# Nanobody mutations at a helix end and adjoining loop of 7,8-dihydroneopterin aldolase

A loop proline, just past the end of a helix, marked the site studied here on 7,8-dihydroneopterin aldolase from Bacteroidales. The binder was a nanobody (VHH), and both chains were numbered sequentially. All structures and binding effects were computed, and none was measured.

Target sequence: MKTIEIALSDLHFHARHGVFKQENIVGNEFIVALNVRIPFTDGIDDDDLDATISYADLYDIIADEMKRPRKLLETVANDICLRICGKWPQILSGEITICKSTPPIPGITGSASVRLFF

Starting nanobody: QVQLQESGGGLVQAGDSLRLSCTTSGSSLSKYIMGWFRQAPGEEREFGASISLEGRTAYADSVKGRFTISRDNAKNTVYLQMNSLKAEDTAVYYCAARYPVAREPGDAYPYWGQGTQVTVSS

In silico complex, binder last:
């Protein structure tokens, strides 16, 4: 079966997710990536907007969930996944990564991330 | 592990209607995104229709307006109502199920029925 991938990369958000109170007050920088795979149908051959998924609509879901602070990034990823799959049942599979750019871990020089396959 | 069984296939004439059923067992239908796929002789399997847990639907362009997917979670059954059938609709029709969250990367629909033959004569 022929498929197409729609991807959003390097989405930057300031958000207040985290288990520490200071994170919930000051916030952190997050980088989000999403890809979804859908069937390639004849409507794509015919330049039909209804044959695909708007990456603007995908972005709106991500942005909305990033506004609501959660303790776990796993929870944020799961909520985004459920909304996307609920709205577009033609999605065959997907992947979301949520990266906290500067995790509040003493001595850390890198980032921390969660990846959810759906 | 969910098990899927299709029924309702057969031989019909162009313009006729047919209703396929897919019964789930071993797990509740309510946990799954459900799809109908089809495979014509010598062709790859193709997407037909899908339905989310909440009942939102999507269709391939070739069947849009003629086919309707629906689910009855109480009966653990998914339906495909096929109207205005054409010779091009001749295929084996497969019911498939997936979780909204994959356990491993890659495979879209891990659970499949055995298929039911639909033949549309001119």
């Amino acid at each position: 079966m022929k498929t197409i991938e729609i991807a959003l990369s390097d989405l930057h958000f300031h958000a207040r997710h985290g288990v520490f109170k200071q994170e919930n007050i000051v916030g952190n920088e997050f980088i989000v990536a999403l890809n979804v795979r859908i069937p390639f149908t004849d409507g794509i051959d015919d330049d039909d907007l209804d044959a695909t998924i708007s990456y603007a609509d995908l972005y709106d879901i991500i942005a909305d969930e990033m506004k609501r602070p959660r303790k776990l990034l796993e929870t944020v990823a799961n909520d985004i996944c459920l909304r996307i799959c609920g709205k577009w049942p033609q999605i065959l599979s997907g992947e979301i990564t949520i990266c906290k750019s500067t995790p509040p871990i003493p001595g850390i020089t890198g980032s921390a991330s969660v990846r959810l396959f759906f | 592990q969910v098990q899927l069984q299709e029924s309702g296939g057969g031989l019909v004439q162009a313009g006729d209607s047919l209703r396929l059923s897919c019964t789930t067992s071993g797990s509740s239908l309510s946990k799954y995104i459900m799809g109908w796929f089809r495979q014509a002789p010598g062709e790859e399997r193709e997407f037909g229709a899908s339905i989310s847990l909440e009942g939102r639907t999507a269709y391939a362009d070739s069947v849009k307006g003629r086919f309707t997917i629906s689910r009855d979670n109480a009966k653990n059954t998914v339906y495909l109502q096929m109207n205005s059938l054409k010779a091009e609709d001749t295929a084996v029709y497969y019911c498939a199920a997936r979780y909204p969250v994959a356990r491993e990367p890659g495979d879209a629909y891990p659970y499949w029925g055995q298929g039911t033959q639909v033949t549309v004569s001119s």

In the starting model, the binder's CDR2 lay against target G86–Q90, and its CDR3 reached L82, I91, L92, F117 and F118. Framework residues met target M1, Q90, L92 and the region from P39 to G43. Each candidate was built on and compared with the working design, the best so far. All mutations were in the binder.

## 1. S50D/S52Y

In our computational screen, S50D/S52Y was predicted to weaken binding severely. Both CDR2 serines had hydrogen-bonded to the target backbone, S50 at P89 and Q90 and S52 at G86. The candidate could not be placed reliably, perhaps because this close approach left little room for charge or bulk.

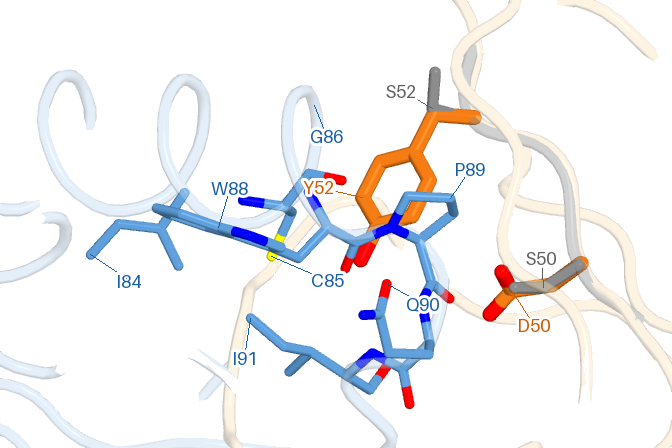
S50D/S52Y laid onto the earlier pose near target G86, P89 and Q90, with old side chains gray, new ones orange and target residues blue. The close-ups each come from a single predicted structure, whose polar contacts are dashed; the description keeps to bonds found in a majority of the models.

## 2. I33V

I33V in the binder was expected to lower affinity sharply. I33, in CDR1, had only grazed target C85 and P89, yet removing one carbon left no dependable model of the complex. Such light contacts did not explain so large an effect.

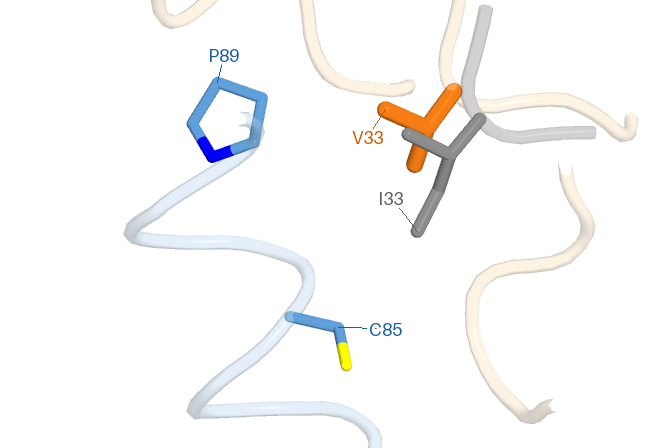
I33V beside target C85 and P89.

## 3. S50G/S52R

The binder bearing S50G/S52R was predicted to underperform the working design by far. Glycine removed the hydroxyl facing target P89 and Q90, while arginine put a long, charged chain where serine had met G86. The binding mode became uncertain, and either change could have been responsible.

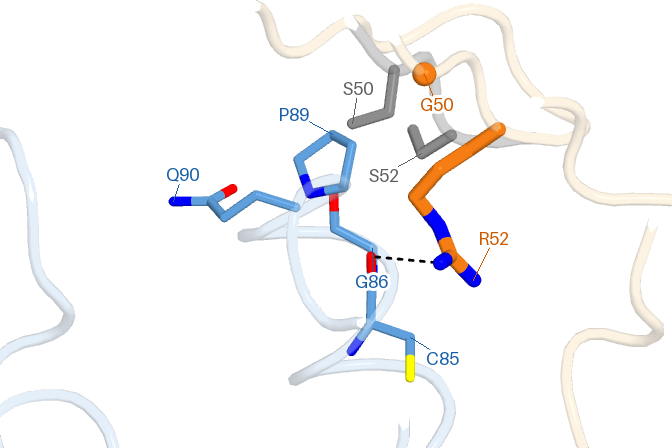
S50G/S52R near target G86, P89 and Q90.

## 4. I33M/G106Y

Our screen predicted much weaker binding for I33M/G106Y. Methionine replaced the branched side chain near target C85 and P89, and tyrosine replaced a CDR3 glycine that had no persistent target contact. No trustworthy pose emerged to distinguish the two effects, and the starting nanobody remained the working design.

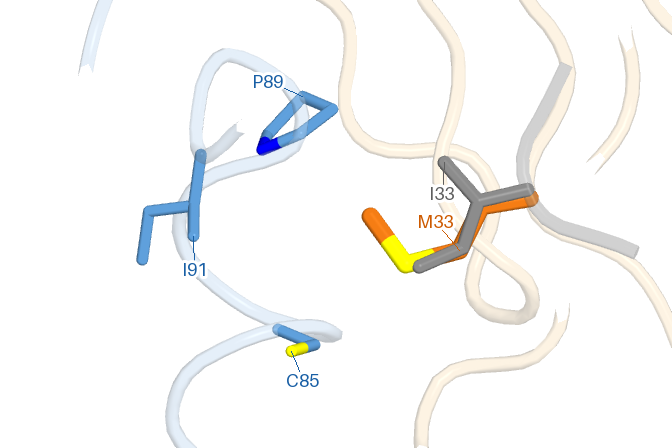
I33M near target C85, P89 and I91.

## 5. R56Y/Y99P

R56Y/Y99P was expected to raise affinity. In CDR2, R56 had rested against target K87, whereas Y56 lay against both K87 and P89. Removing a positive charge beside a lysine may have helped. Position 99 made no lasting target contact before or after, although proline might have stiffened CDR3. Neither mutation could be credited alone, and both were carried forward.

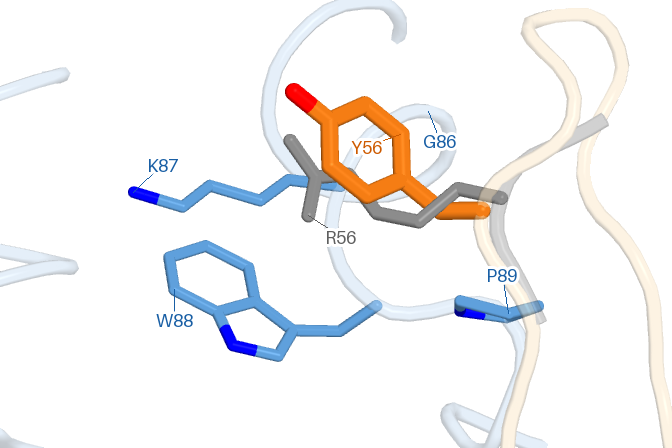
R56Y beside target K87 and P89.

## 6. I33V

On this new background, the binder bearing I33V was predicted to underperform the working design. I33 now packed against target C85 and P89, but valine reached only P89. Binder P100 picked up contact with C85, apparently without making up for the shorter side chain. Isoleucine was retained.

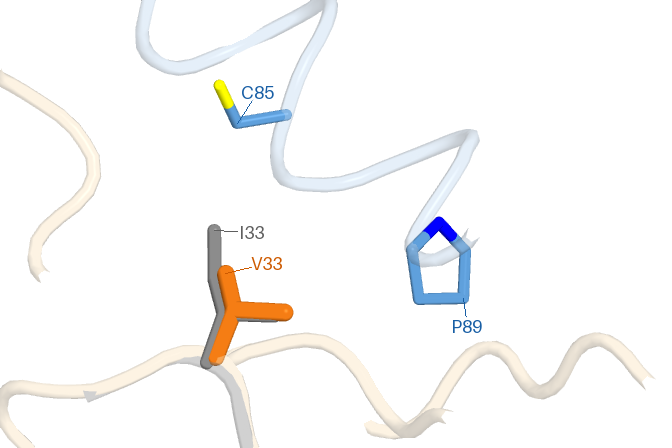
I33V with target C85 and P89.

## 7. Y56F

In our computational screen, Y56F was predicted to leave binding essentially unchanged. Phenylalanine covered target K87 and P89 as tyrosine had, suggesting that the hydroxyl contributed little. The working design kept Y56.

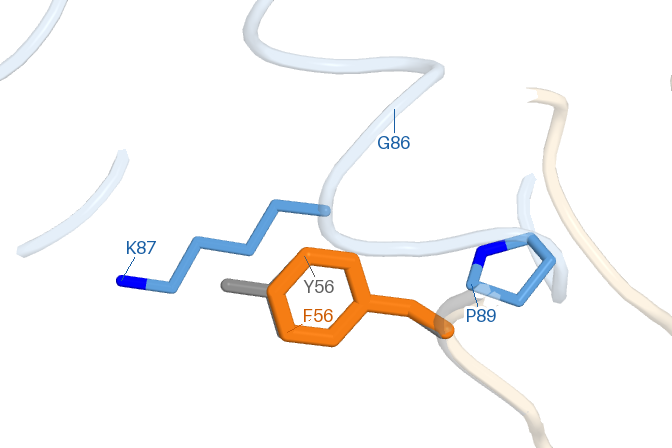
Y56F next to target K87 and P89.

## 8. A58L/A108Y

A58L/A108Y was expected to lower affinity greatly. A58 in CDR2 had sat against target P89 and Q90, and A108 in CDR3 against L92. With both enlarged, the complex could not be modelled with confidence, plausibly because one or both crowded a snug contact.

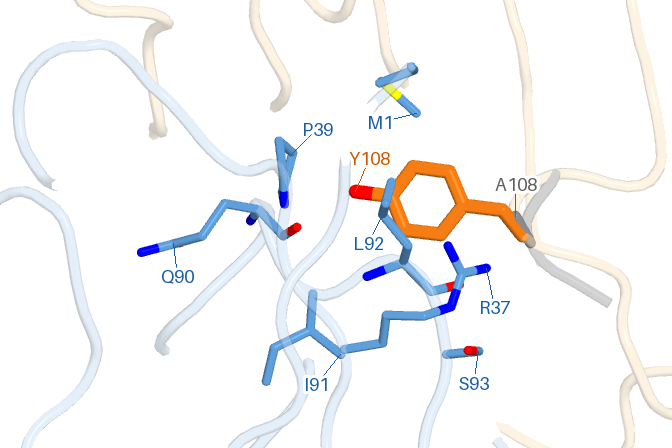
A108Y laid onto the earlier pose near target Q90, I91 and L92.

## 9. R98V/V101D

The binder bearing R98V/V101D was predicted to fall far behind the working design. In CDR3, R98 had hydrogen-bonded to the backbone of target L92, and V101 had packed against L116. Valine could not supply that hydrogen bond, and aspartate put charge at a hydrophobic contact. Either might account for the lack of a credible pose.

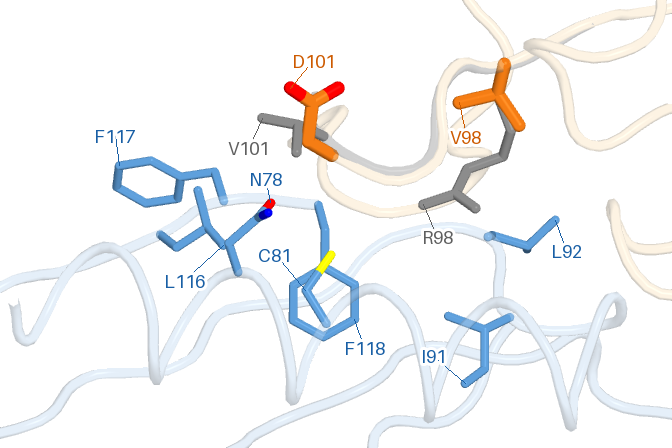
R98V/V101D laid onto the earlier pose near target I91, L92 and L116.

## 10. R98H/A102F

Our screen predicted that R98H/A102F would weaken binding drastically, and no reliable complex was obtained. Histidine may have been too short to reach the backbone of target L92. Phenylalanine may also have crowded the CDR3 position where A102 had formed a backbone-to-backbone hydrogen bond with target F117 and nestled against F117 and F118.

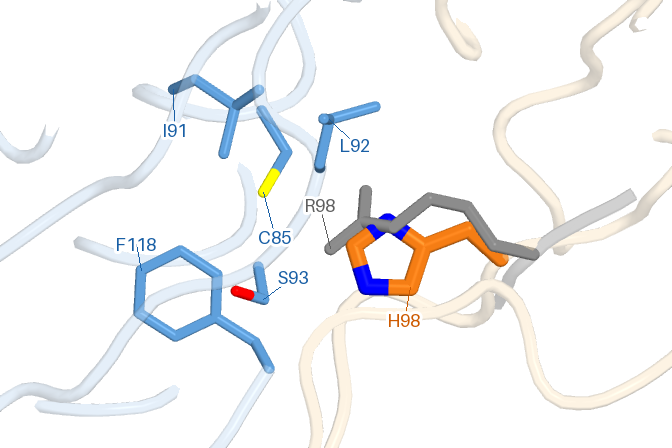
R98H near target I91, L92 and F118.

## 11. S52D/R98K

S52D/R98K in the binder was expected to cost much of its affinity, and the pose was left unresolved. Lysine preserved the charge and hydrogen-bond donor of R98 near target L92. Aspartate, however, could not normally donate a hydrogen bond as S52 presumably had to the G86 carbonyl, making it the likelier cause.

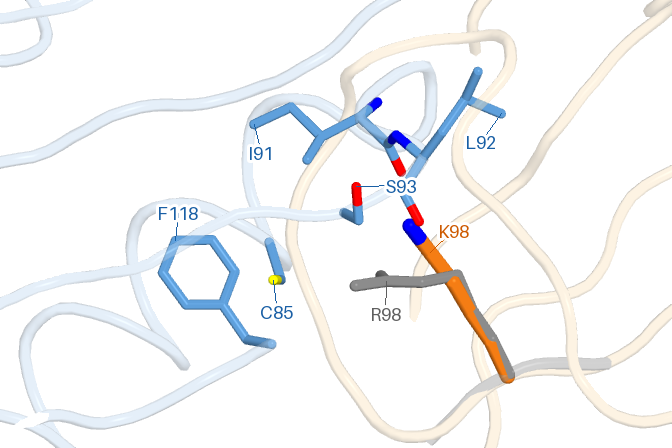
R98K laid onto the earlier pose near target I91, L92 and F118.

## 12. A102M

The binder bearing A102M was predicted to underperform the working design. Methionine kept the backbone hydrogen bond to target F117 and the contact with F118, but no longer packed against F117. Binder I33 also lost target C85, while R98 gained a hydrogen bond to the F118 backbone and V101 reached C81. The longer side chain seemed to shift the fit unfavorably, and alanine was kept.

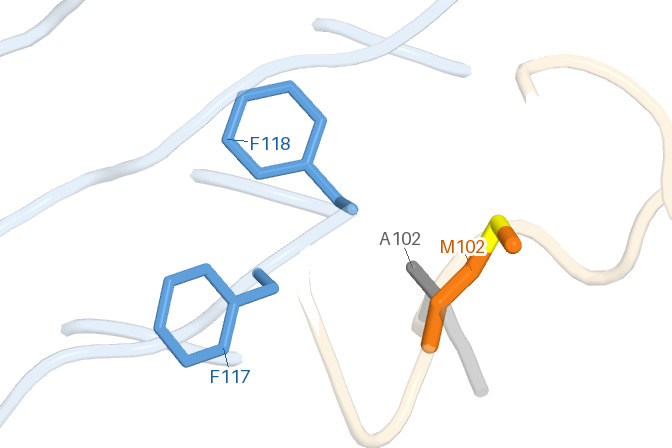
A102M beside target F117 and F118.

## 13. Y109A

In our computational screen, Y109A was predicted to make little difference to binding. Truncating this CDR3 tyrosine removed its contact with target L92, and binder A108 lost the same contact. Both thus appeared dispensable, although the mutation was not adopted.

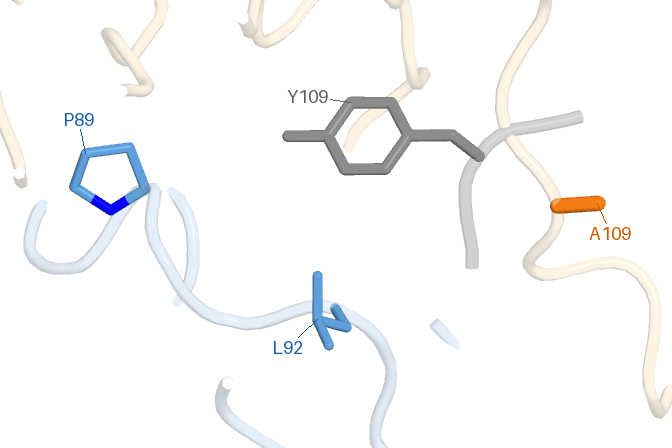
Y109A near target P89 and L92.

## 14. L53Y

L53Y was expected to raise affinity substantially. L53, in CDR2, had made no sustained contact with the target. Tyrosine packed against target C85 and G86 and hydrogen-bonded to the backbone of L82 and G86, while binder P100 gained contact with C85. A ring carrying a hydroxyl probably suited this helix end, which offered both nonpolar surface and accessible backbone groups. This candidate became the working design.

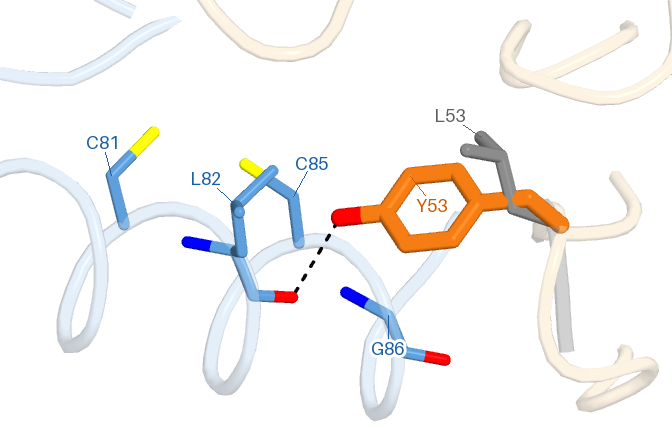
L53Y against target L82, C85 and G86.

## 15. Y56N

The binder bearing Y56N was predicted to perform like the working design. Asparagine gave up target P89, stayed against K87 and added a hydrogen bond to the G86 backbone. Framework D61 also came against target D42. An aromatic ring therefore seemed unnecessary here, but with no clear gain, Y56 stayed.

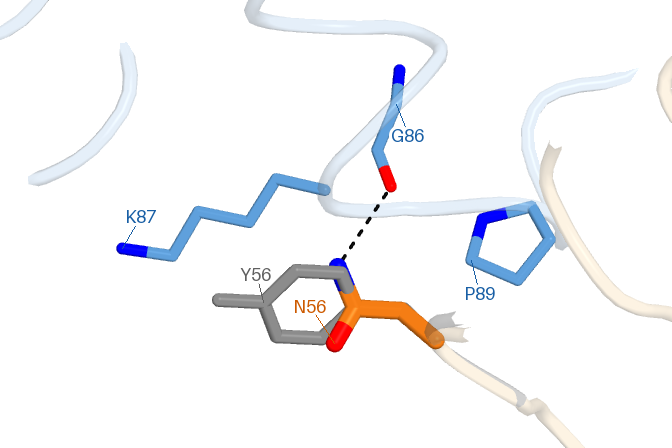
Y56N beside target G86, K87 and P89.

## 16. S50T/A58N

Our screen predicted weaker binding for S50T/A58N. T50 still touched target P89 but lacked serine's hydrogen bonds to the P89 and Q90 backbone, while N58 met Q90 as alanine had. In the framework, F37 lost target M1 and L92, F47 lost P39, and D61 approached the like-charged D42. The added bulk at one or both positions may have displaced this face of the nanobody, and the pair was not kept.

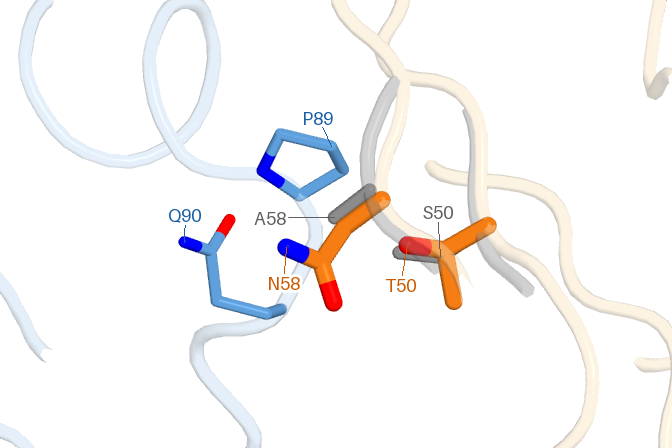
S50T/A58N beside target P89 and Q90.

## 17. R98K

R98K in the binder was expected to leave affinity intact. Arginine had hydrogen-bonded to the backbone of target I91 in the working design, whereas lysine bonded to the L92 backbone and packed against that residue. Binder S50 lost its bond to target Q90, and P100 lost C85. This tolerance pointed again to S52D in candidate 11, although the backgrounds differed. R98 was retained.

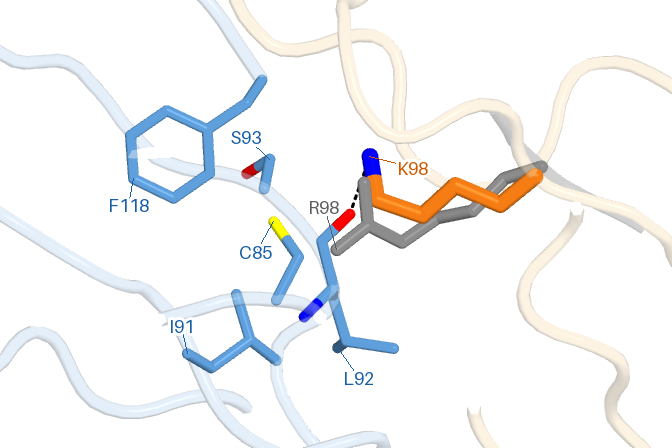
R98K near target I91 and L92.

## Final design and preferences of the site

The best design was candidate 14, which carried L53Y/R56Y/Y99P. It was predicted to bind far better than the starting nanobody, with a confidently modelled interface.

Final nanobody: QVQLQESGGGLVQAGDSLRLSCTTSGSSLSKYIMGWFRQAPGEEREFGASISYEGYTAYADSVKGRFTISRDNAKNTVYLQMNSLKAEDTAVYYCAARPPVAREPGDAYPYWGQGTQVTVSS

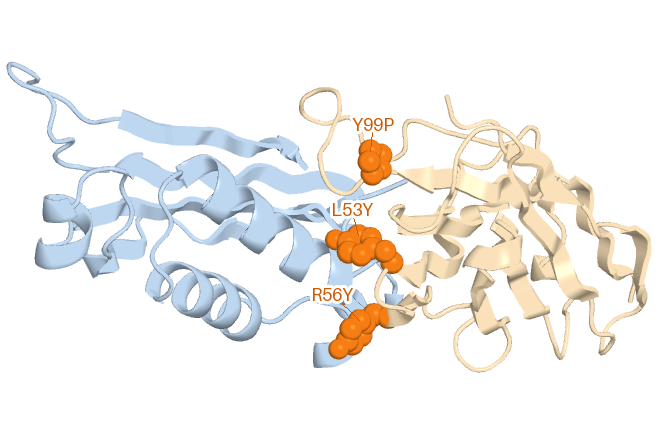
The final complex, with the target pale blue, the binder pale orange and side chains differing from the start as orange spheres.

The predictions favored a binder that hydrogen-bonded to the target backbone between L82 and L92 while packing around C85, G86 and P89. The clearest gain came from tyrosine at binder position 53. Serines at 50 and 52 and a long, basic donor at 98, either arginine or lysine, supplied further backbone bonds. Position 56 accepted the neutral residues tyrosine, phenylalanine and asparagine beside target K87, all in the presence of P99.

For packing, the models preferred isoleucine to valine at binder position 33, and alanine to methionine at 102, against the target's terminal phenylalanines. Binder Y109 appeared expendable. Framework F37, E44, F47 and D61 completed the interface but were never varied.

The predictions argued against shortening I33 or enlarging A102. They also discouraged replacing either serine, enlarging A58 or A108, shortening R98 to valine or histidine, and putting charge at V101, although these warnings rested on paired mutations whose individual effects remained uncertain.